Side-chain swaps in a minibinder against a four-helix bundle copper-binding protein

The target is a four-helix bundle copper-binding protein from Actinomycetota.

Target sequence: MKEECADACLSEENVAELVKCVRTNLDCADICDTTGRVLSRHTGYDANLTRATLEACAAACKACGDACAEHAGMHEHCRVCAEACRRCEEACRELINALG

Starting binder: MREFIERLVENFEEIAEELAEDFPEEAEEFFEELEEIREDPDPDLSTLMDLVRNQAMIAAFIARNQ

Predicted structure:
């Protein structure tokens, strides 16, 4: 599945874009993992830290969604990644708003 | 708040269903969390935080396995 997207991007002209796309996907994955761990904690809640974490997650999801959409026009699994990132971005922004 | 939560739950279910084709065990865990959230009789900010956590974890999984 993910090799198919990488194979399409391995054309000679797109190697630099592939490196950026992979970096963006990895950054998004790491930031989303961190956000989930922060949101799972019940003691020592810090509203400023939580808000900052959500803002980073929203930004990472926006970047990942845009990157996946640009490369996913040919593959459904890349489109699913773009959709998941866009929905996660929306969820983060809604929680930021709810935090006030 | 309930209307926001219901809309997000529906979005999660759609993505979890697509995930289930390749990763059924992980999808089931996400579905179970969604059911617990849906069964919450008095949803509040904590419920929304749990939902956002679930969405963040599924997005991380999909991005890492792309």
């Amino acid at each position: 599945m993910k090799e198919e997207c990488a194979d399409a991007c391995l054309s000679e002209e797109n190697v630099a874009e592939l490196v950026k796309c992979v970096r963006t996907n990895l950054d998004c994955a790491d930031i989303c993992d961190t956000t989930g761990r922060v949101l799972s904690r019940h003691t020592g809640y810090d509203a400023n830290l939580t808000r900052a974490t959500l803002e980073a997650c929203a930004a990472a999801c926006k970047a990942c969604g845009d990157a996946c959409a640009e490369h996913a026009g040919m593959h459904e699994h890349c489109r699913v990644c773009a959709e998941a990132c866009r929905r996660c971005e929306e969820a983060c922004r809604e929680l930021i708003n709810a935090l006030g | 708040m309930r209307e926001f939560i219901e809309r997000l739950v529906e979005n999660f279910e759609e993505i979890a269903e697509e995930l289930a084709e390749d990763f059924p065990e992980e999808a089931e865990e996400f579905f179970e969390e969604l059911e617990e959230i849906r069964e919450d009789p008095d949803p509040d900010l904590s419920t929304l935080m749990d939902l956002v956590r679930n969405q963040a974890m599924i997005a991380a999984f999909i991005a890492r396995n792309q």

All structures and binding outcomes here were computed, and none was measured.

1. The first swap was M49L, in binder helix 3, where methionine lay against target L95. The predicted classification was affinity-reducing, so the starting binder remained the baseline. The mutant could not be placed reliably on the target. Leucine is also hydrophobic, but it is shorter and branched, so methionine's reach and flexibility may have mattered.

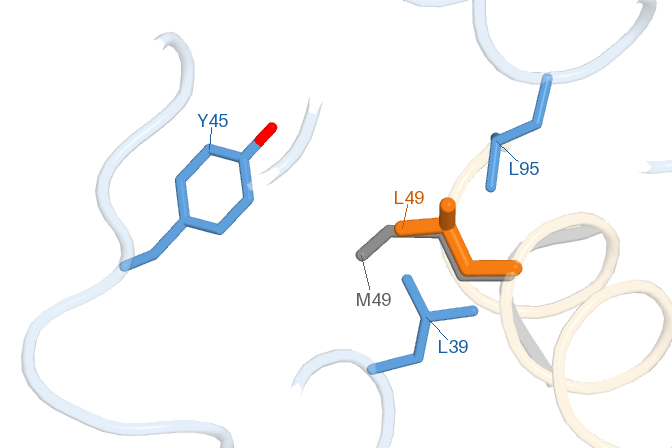
M49L overlaid on the baseline pose near target L39, Y45 and L95, with the old side chain gray, the new one orange and target residues blue. Here and below, any dashes link polar atoms that lie close in one sampled model; a bond that most other predictions lack is treated as absent in the text.

2. N11E changed a helix 1 asparagine that rested on target R87. In summary, the prediction was a neutral change, and the baseline stayed. Glutamate kept that contact and added a salt bridge to R87, but it also sat near the target's negative E90. Attraction and repulsion plausibly cancelled.

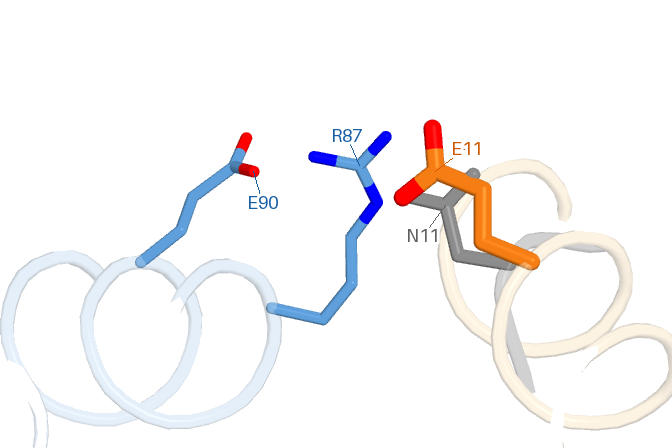
N11E with target R87 and E90.

3. Q66N shortened the binder's last residue, in the tail after helix 3, which touched target C81. Judged against the baseline, the predicted hold was firmer, and this mutant became the new baseline. Asparagine kept C81, leaned on target H77 and hydrogen-bonded to both H77 and target N25. Binder I62 also picked up target A84, and binder A63 reached target A29. The shorter amide probably lined up better with its polar partners and helped seat this end of the helix.

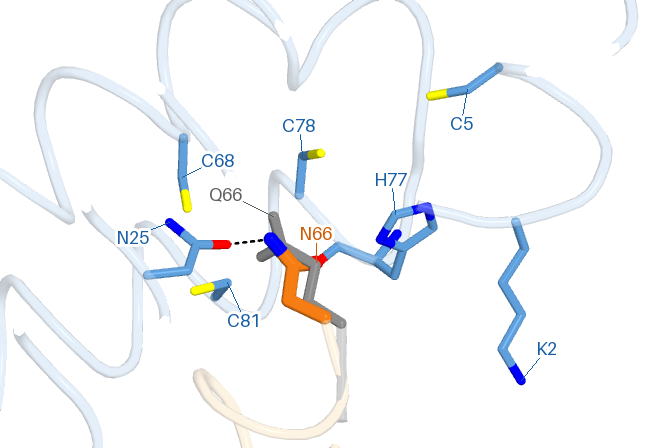
Q66N among target residues including N25, H77 and C81.

4. This mutant combined I15V, S46D and Q55H. In helix 1, I15 had lain against target E83, A84 and R87. In helix 3, S46 had no consistent partner, while Q55 touched target R87, C88 and A91. Carrying these swaps, the binder was predicted to bind far worse, and they were dropped. No dependable pose emerged. Trimming I15 while putting a rigid ring at 55 might have disturbed the packing around target R87, but no single swap could be blamed.

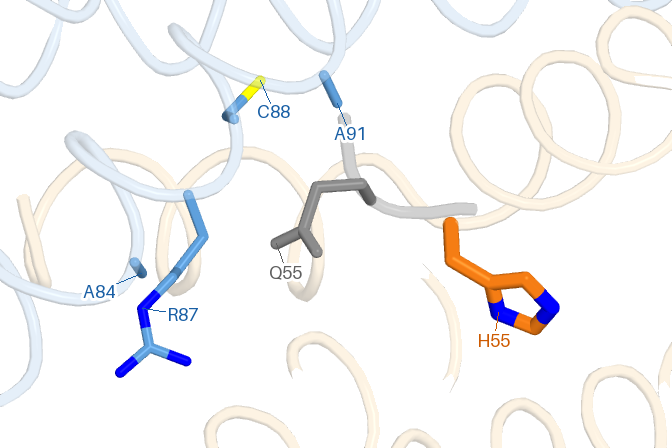
Q55H overlaid on the baseline pose near target A84, R87, C88 and A91.

5. R64F replaced an arginine near the end of helix 3. It had formed salt bridges with target D30 and D33, and had both touched target A29 and hydrogen-bonded to its backbone. With R64F, the binder ranked far below the baseline in predicted binding and was discarded. Its placement was uncertain. Phenylalanine offers neither a charge nor a side-chain hydrogen bond, so it was probably a poor partner for this acidic patch.

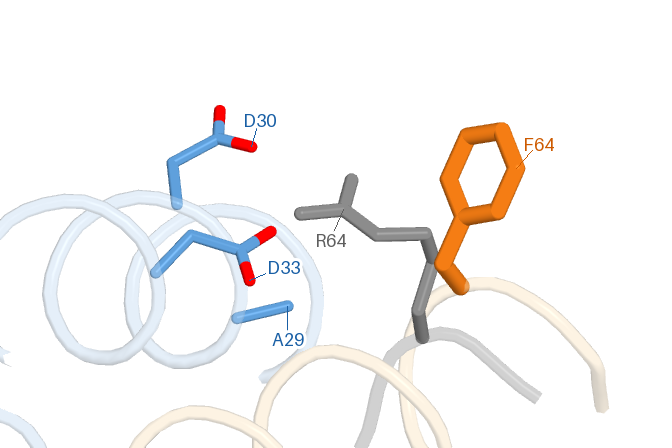
R64F overlaid on the baseline pose near target A29, D30 and D33.

6. Next came R7M in helix 1, with D50R and A56K in helix 3. R7 had paired with target E90 and E94, D50 had grazed target H42, and A56 had sat against target C32. The predicted classification was strongly affinity-reducing, and the baseline stood. There was no trustworthy pose to inspect. Losing R7's salt bridges and forcing a long lysine into alanine's space were both plausible causes.

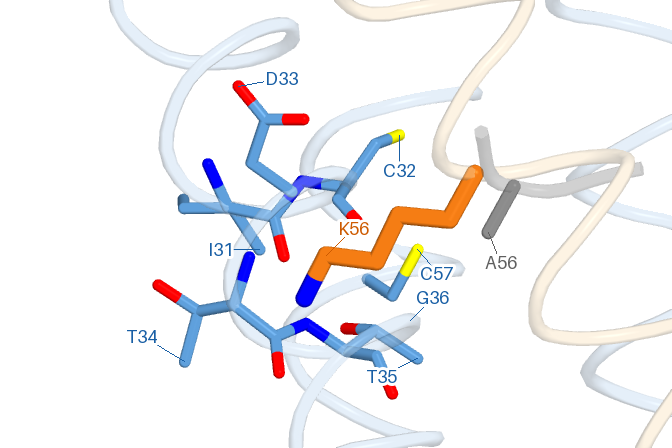
A56K overlaid on the baseline pose near target C32, T35 and G36.

7. E18D, I62F and N66G went in together. E18, in helix 1, had bridged to target R79 and touched V80, close to the like-charged E76. I62, in helix 3, had covered target V80, C81 and A84, and N66 had hydrogen-bonded to target N25 and H77. The predicted result was a setback, so none was kept. F62 retained isoleucine's partners, but D18 had no lasting contact and G66 only brushed H77. Binder F4 gained target A98, while binder R53 and Q55 lost target S40 and R87, respectively. The missing polar links at 18 and 66 may have contributed.

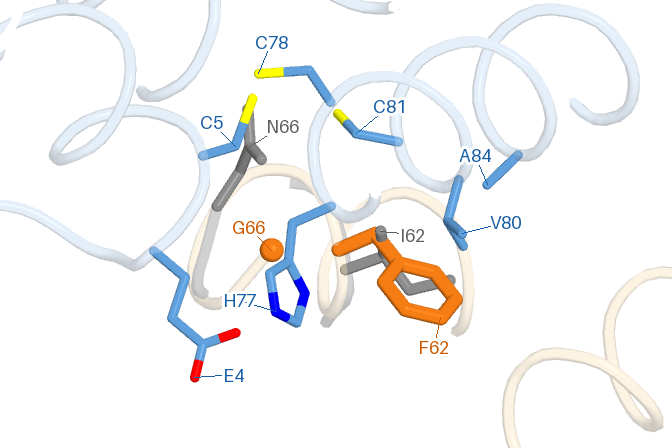
N66G and I62F with target H77, V80, C81 and A84.

8. This mutant carried F4Y, A56Q and I62F. F4, early in helix 1, had rested on target E94. In helix 3, A56 had touched target C32, and I62 had touched target V80, C81 and A84. Against the baseline, the predicted hold was much looser, and the set was rejected. The complex could not be modelled with confidence. Both mutants that enlarged A56 had now fared badly, which suggested little room beside target C32, though each included other swaps.

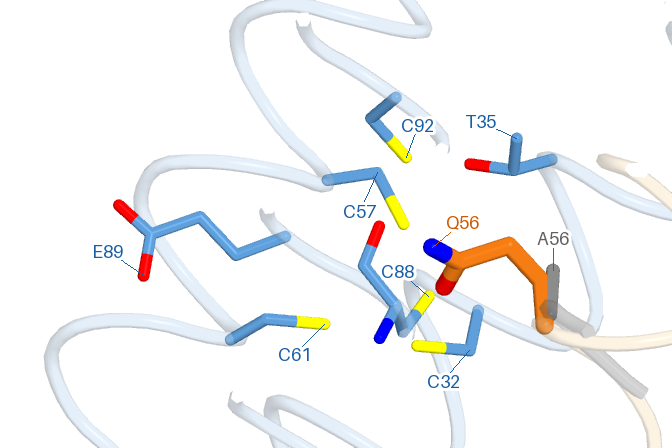
A56Q overlaid on the baseline pose near target C32, T35, C88 and C92.

9. E18K, A59Q and N66A altered the helix 1 partner of target R79 and V80, a helix 3 alanine on target C88, and the tail's link to target N25 and H77. Carrying them, the binder was expected to bind worse than the baseline, which stayed. K18 bridged to target E83 instead. Q59 spread across target C28, C32, A84, C85 and C88 and hydrogen-bonded to the C85 backbone. A66 kept only target C81, and binder I62 lost target V80. The new contacts apparently did not make up for those surrendered, or came at the cost of crowding.

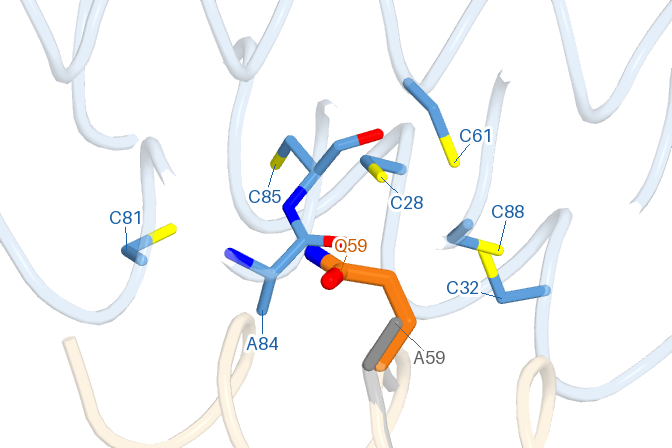
A59Q among target residues including C28, C32, A84, C85 and C88.

10. I15V, E18D and S46D were combined. In helix 1, I15 had touched target E83, A84 and R87, and E18 had engaged target R79 and V80 near E76. S46, in helix 3, lacked a regular partner. With these swaps, the binder ranked above the baseline in predicted binding, and all three were carried forward. V15 kept A84 and R87, D18 kept R79 and V80 without approaching E76, and D46 made no stable contact. Binder L8 gained target E94, although binder E14 lost its bridge to target R87 and sat near the negative E83. Less repulsion from E76 may have helped, but each swap had also appeared in a poorer mutant, so context evidently mattered.

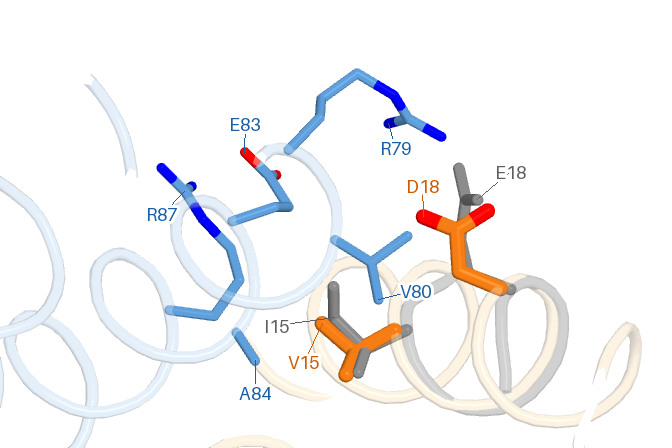
I15V and E18D with target R79, V80, E83, A84 and R87.

11. I62R put a charge in helix 3 where isoleucine had covered target V80, C81 and A84. The predicted classification was strongly affinity-reducing, leaving the baseline unchanged. No reliable binding mode was found. Those target side chains are largely nonpolar, so arginine would probably have shed water without gaining a compensating partner.

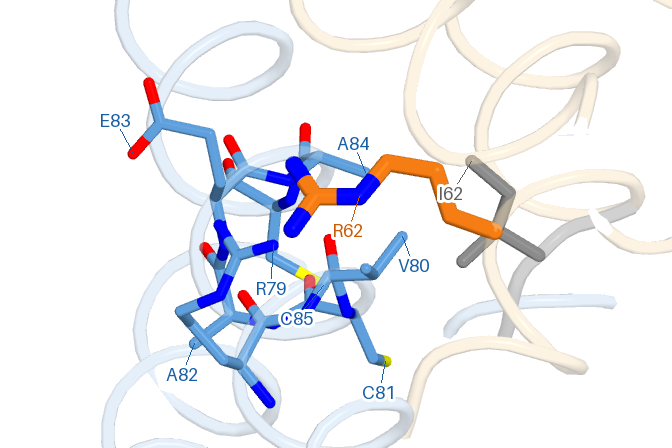
I62R overlaid on the baseline pose near target V80, C81 and A84.

12. This mutant restored isoleucine in helix 1 with V15I and added R53G and Q55H in helix 3. V15 had touched target A84 and R87, R53 had lain along target G36, L39 and S40, and Q55 had met target R87, C88 and A91. Overall, the predicted change was neutral, and it was not adopted. I15 regained target E83, H55 kept glutamine's partners, and G53 only skimmed G36 and L39. Among other shifts, binder E14 recovered its bridge to target R87, while binder I62 lost target A84. Gains may have masked losses, but histidine at 55 could evidently be accommodated, so it was unlikely to explain mutant 4 alone.

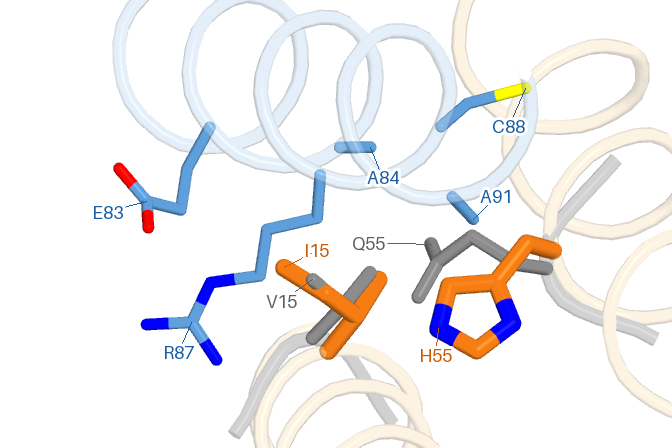
Q55H and V15I with target E83, A84, R87, C88 and A91.

13. L45V, L48K and I62V all fell in helix 3. L45 had touched target L99, L48 had touched target L95, and I62 had touched target V80, C81 and A84. Judged against the baseline, the predicted hold was far looser, and nothing was kept. The pose was unresolved. The valines shortened hydrophobic side chains and the lysine brought charge to a leucine contact, so any of them could have weakened the nonpolar face.

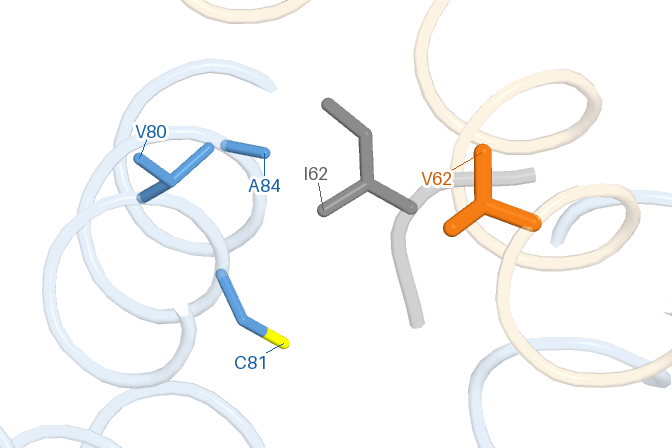
I62V overlaid on the baseline pose near target V80, C81 and A84.

14. R64I changed the helix 3 arginine that, in this baseline, touched target A29 and bridged to D30. Carrying R64I, the binder was predicted to bind far worse and was set aside. Again there was no credible pose. An aromatic and an aliphatic replacement had now both done badly on their own, pointing to arginine's charge and hydrogen bonding as the likely need.

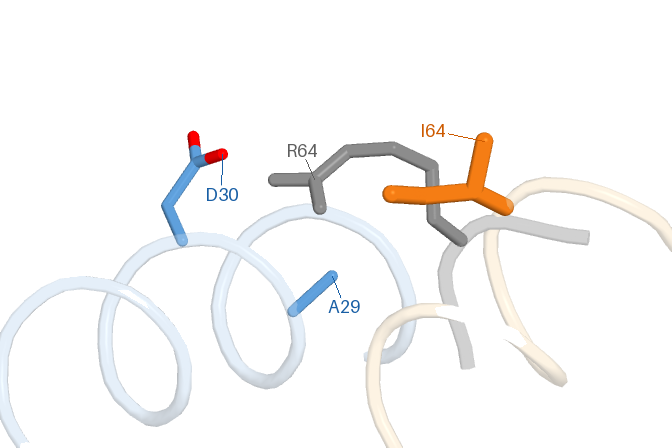
R64I overlaid on the baseline pose near target A29 and D30.

15. N11E was tried on the newer baseline, where this helix 1 asparagine touched target R87 and also hydrogen-bonded to target E90. With N11E, the binder ranked below the baseline in predicted binding, so asparagine stayed. Glutamate again bridged to R87 while sitting near E90. Binder F12 and V15 gained contacts, and binder L8 lost target E94. Unlike in mutant 2, the swap sacrificed a hydrogen bond, which may have tipped an even trade into a loss.

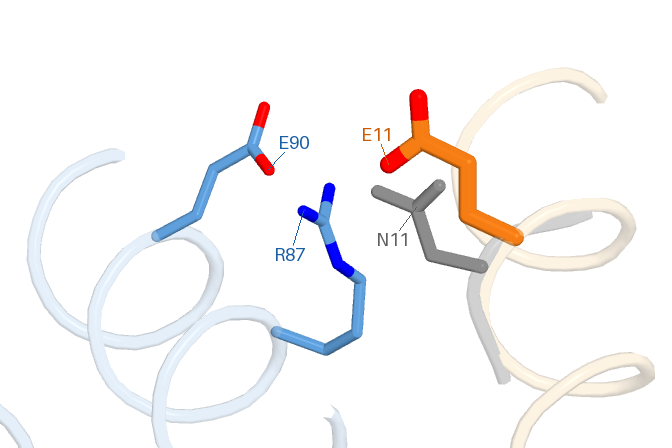
N11E with target R87 and E90.

16. V15W in helix 1 came with Q55D and A60W in helix 3. V15 had touched target A84 and R87, Q55 had touched target R87, C88 and A91, and A60 had sat against target A29, C32 and D33. The predicted classification was strongly affinity-reducing, and the baseline held. The mutant had no well-defined placement. Tryptophans at small, closely packed positions could have pushed the helices off the target, though the new charge at 55 might also have contributed.

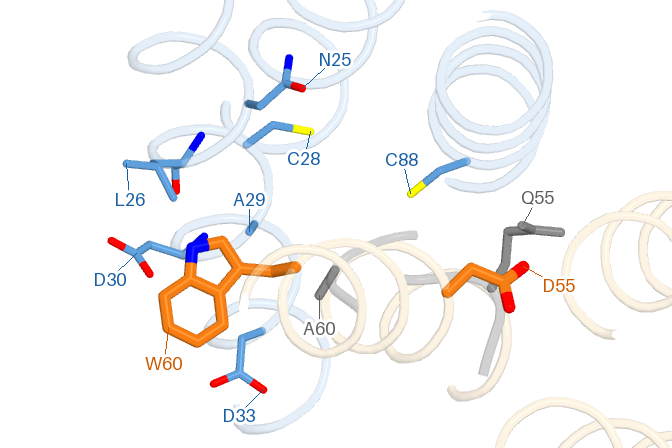
A60W and Q55D overlaid on the baseline pose near target A29, D30, D33 and C88.

17. R7Y replaced the helix 1 arginine that bridged to target E94. The prediction was a setback, and R7 was retained. Tyrosine made only glancing contact with target E90. Binder F12 and V15 gained contacts, but binder L8 lost target E94, and binder N11 and Q55 lost target R87. A neutral ring probably could not replace the charge that tied this helix to the target's glutamates.

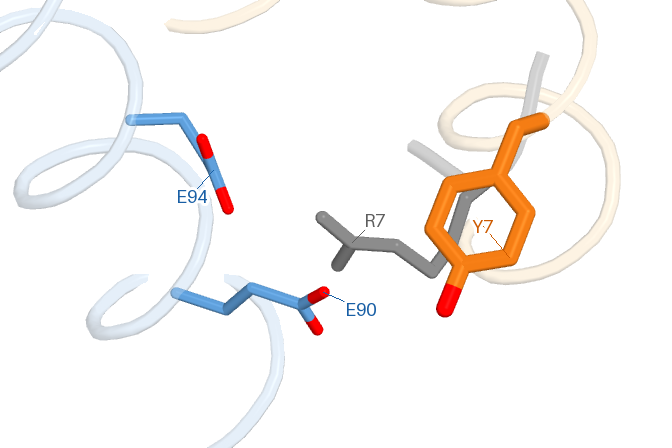
R7Y with target E90 and E94.

18. L8W enlarged a helix 1 leucine that lay on target A91 and E94. Against the baseline, the predicted hold was looser, and the swap was dropped. W8 met target R87 instead, with packing and a backbone hydrogen bond. Binder F4 and L45 gained contacts, but binder R7 lost its bridge to target E94, and binder V15 and Q55 lost target A84 and A91, respectively. The bulky ring seemed to have shifted helix 1 out of its earlier fit.

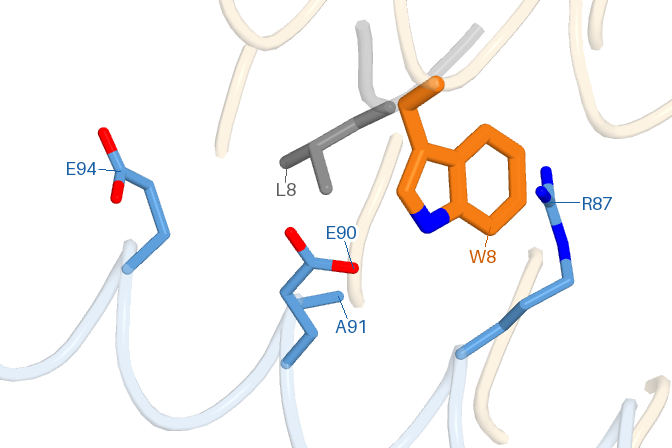
L8W with target R87, E90, A91 and E94.

19. F4L changed the phenylalanine early in helix 1 that rested on target E94. Carrying F4L, the binder was predicted to bind better, and it became the baseline. Leucine kept the E94 contact, while far along the interface binder R64 regained its hydrogen bond to the target A29 backbone. The smaller side chain may have let the binder settle differently, but the local contacts did not explain the gain.

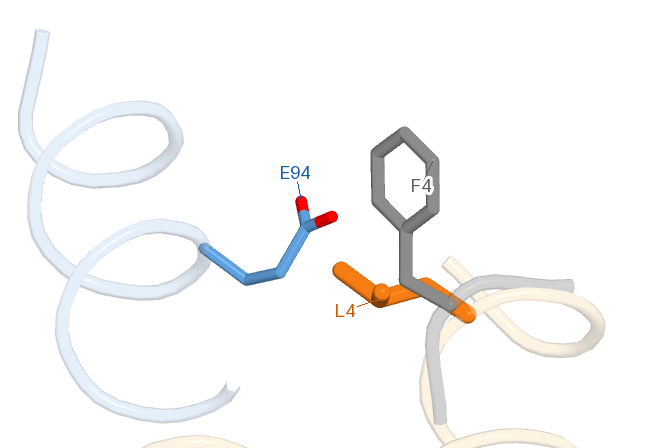
F4L with target E94.

That mutant was the best overall. It carried F4L, I15V, E18D, S46D and Q66N, had a confidently modelled interface, and was predicted to bind far better than the starting binder.

Final binder: MRELIERLVENFEEVAEDLAEDFPEEAEEFFEELEEIREDPDPDLDTLMDLVRNQAMIAAFIARNN

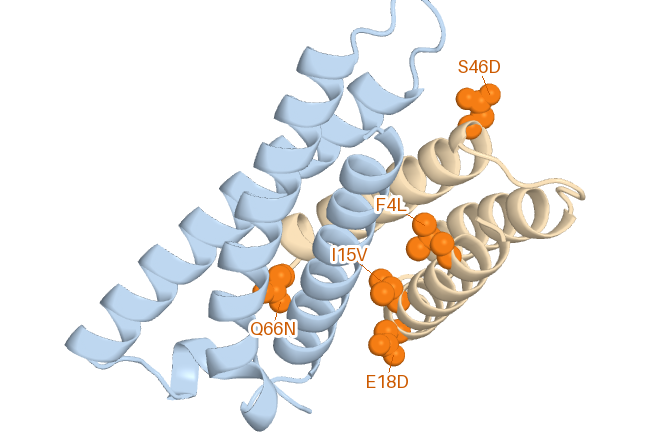
The final complex, with the target pale blue, the binder pale orange and side chains that differ from the start as orange spheres.

The predictions favored a largely nonpolar helix 3 face. Binder L45, L48, M49 and V52 covered the target's patch around L39, L95 and L99, while I62 covered target V80, C81 and A84. Between them, alanines at binder 56, 59 and 60 lay close to target A29, C32 and C88. Mutants enlarging those alanines all fared worse, though always with other swaps present. Single swaps argued against leucine at 49 and arginine at 62.

Around that face, the predictions favored matched polar side chains: binder R64 for target D30, R7 for target E90 and E94, and N66 for target N25 and H77. Neutral N11 suited the mixed charges of target R87 and E90 at least as well as glutamate did. Elsewhere in helix 1, they favored leucine at 4 and 8 and, as part of a combined change, V15 against target A84 and D18 beside target R79. The things to avoid were stripping the charge from R7 or R64, putting charge on the nonpolar face, and adding bulk where the helices already sat close to the target.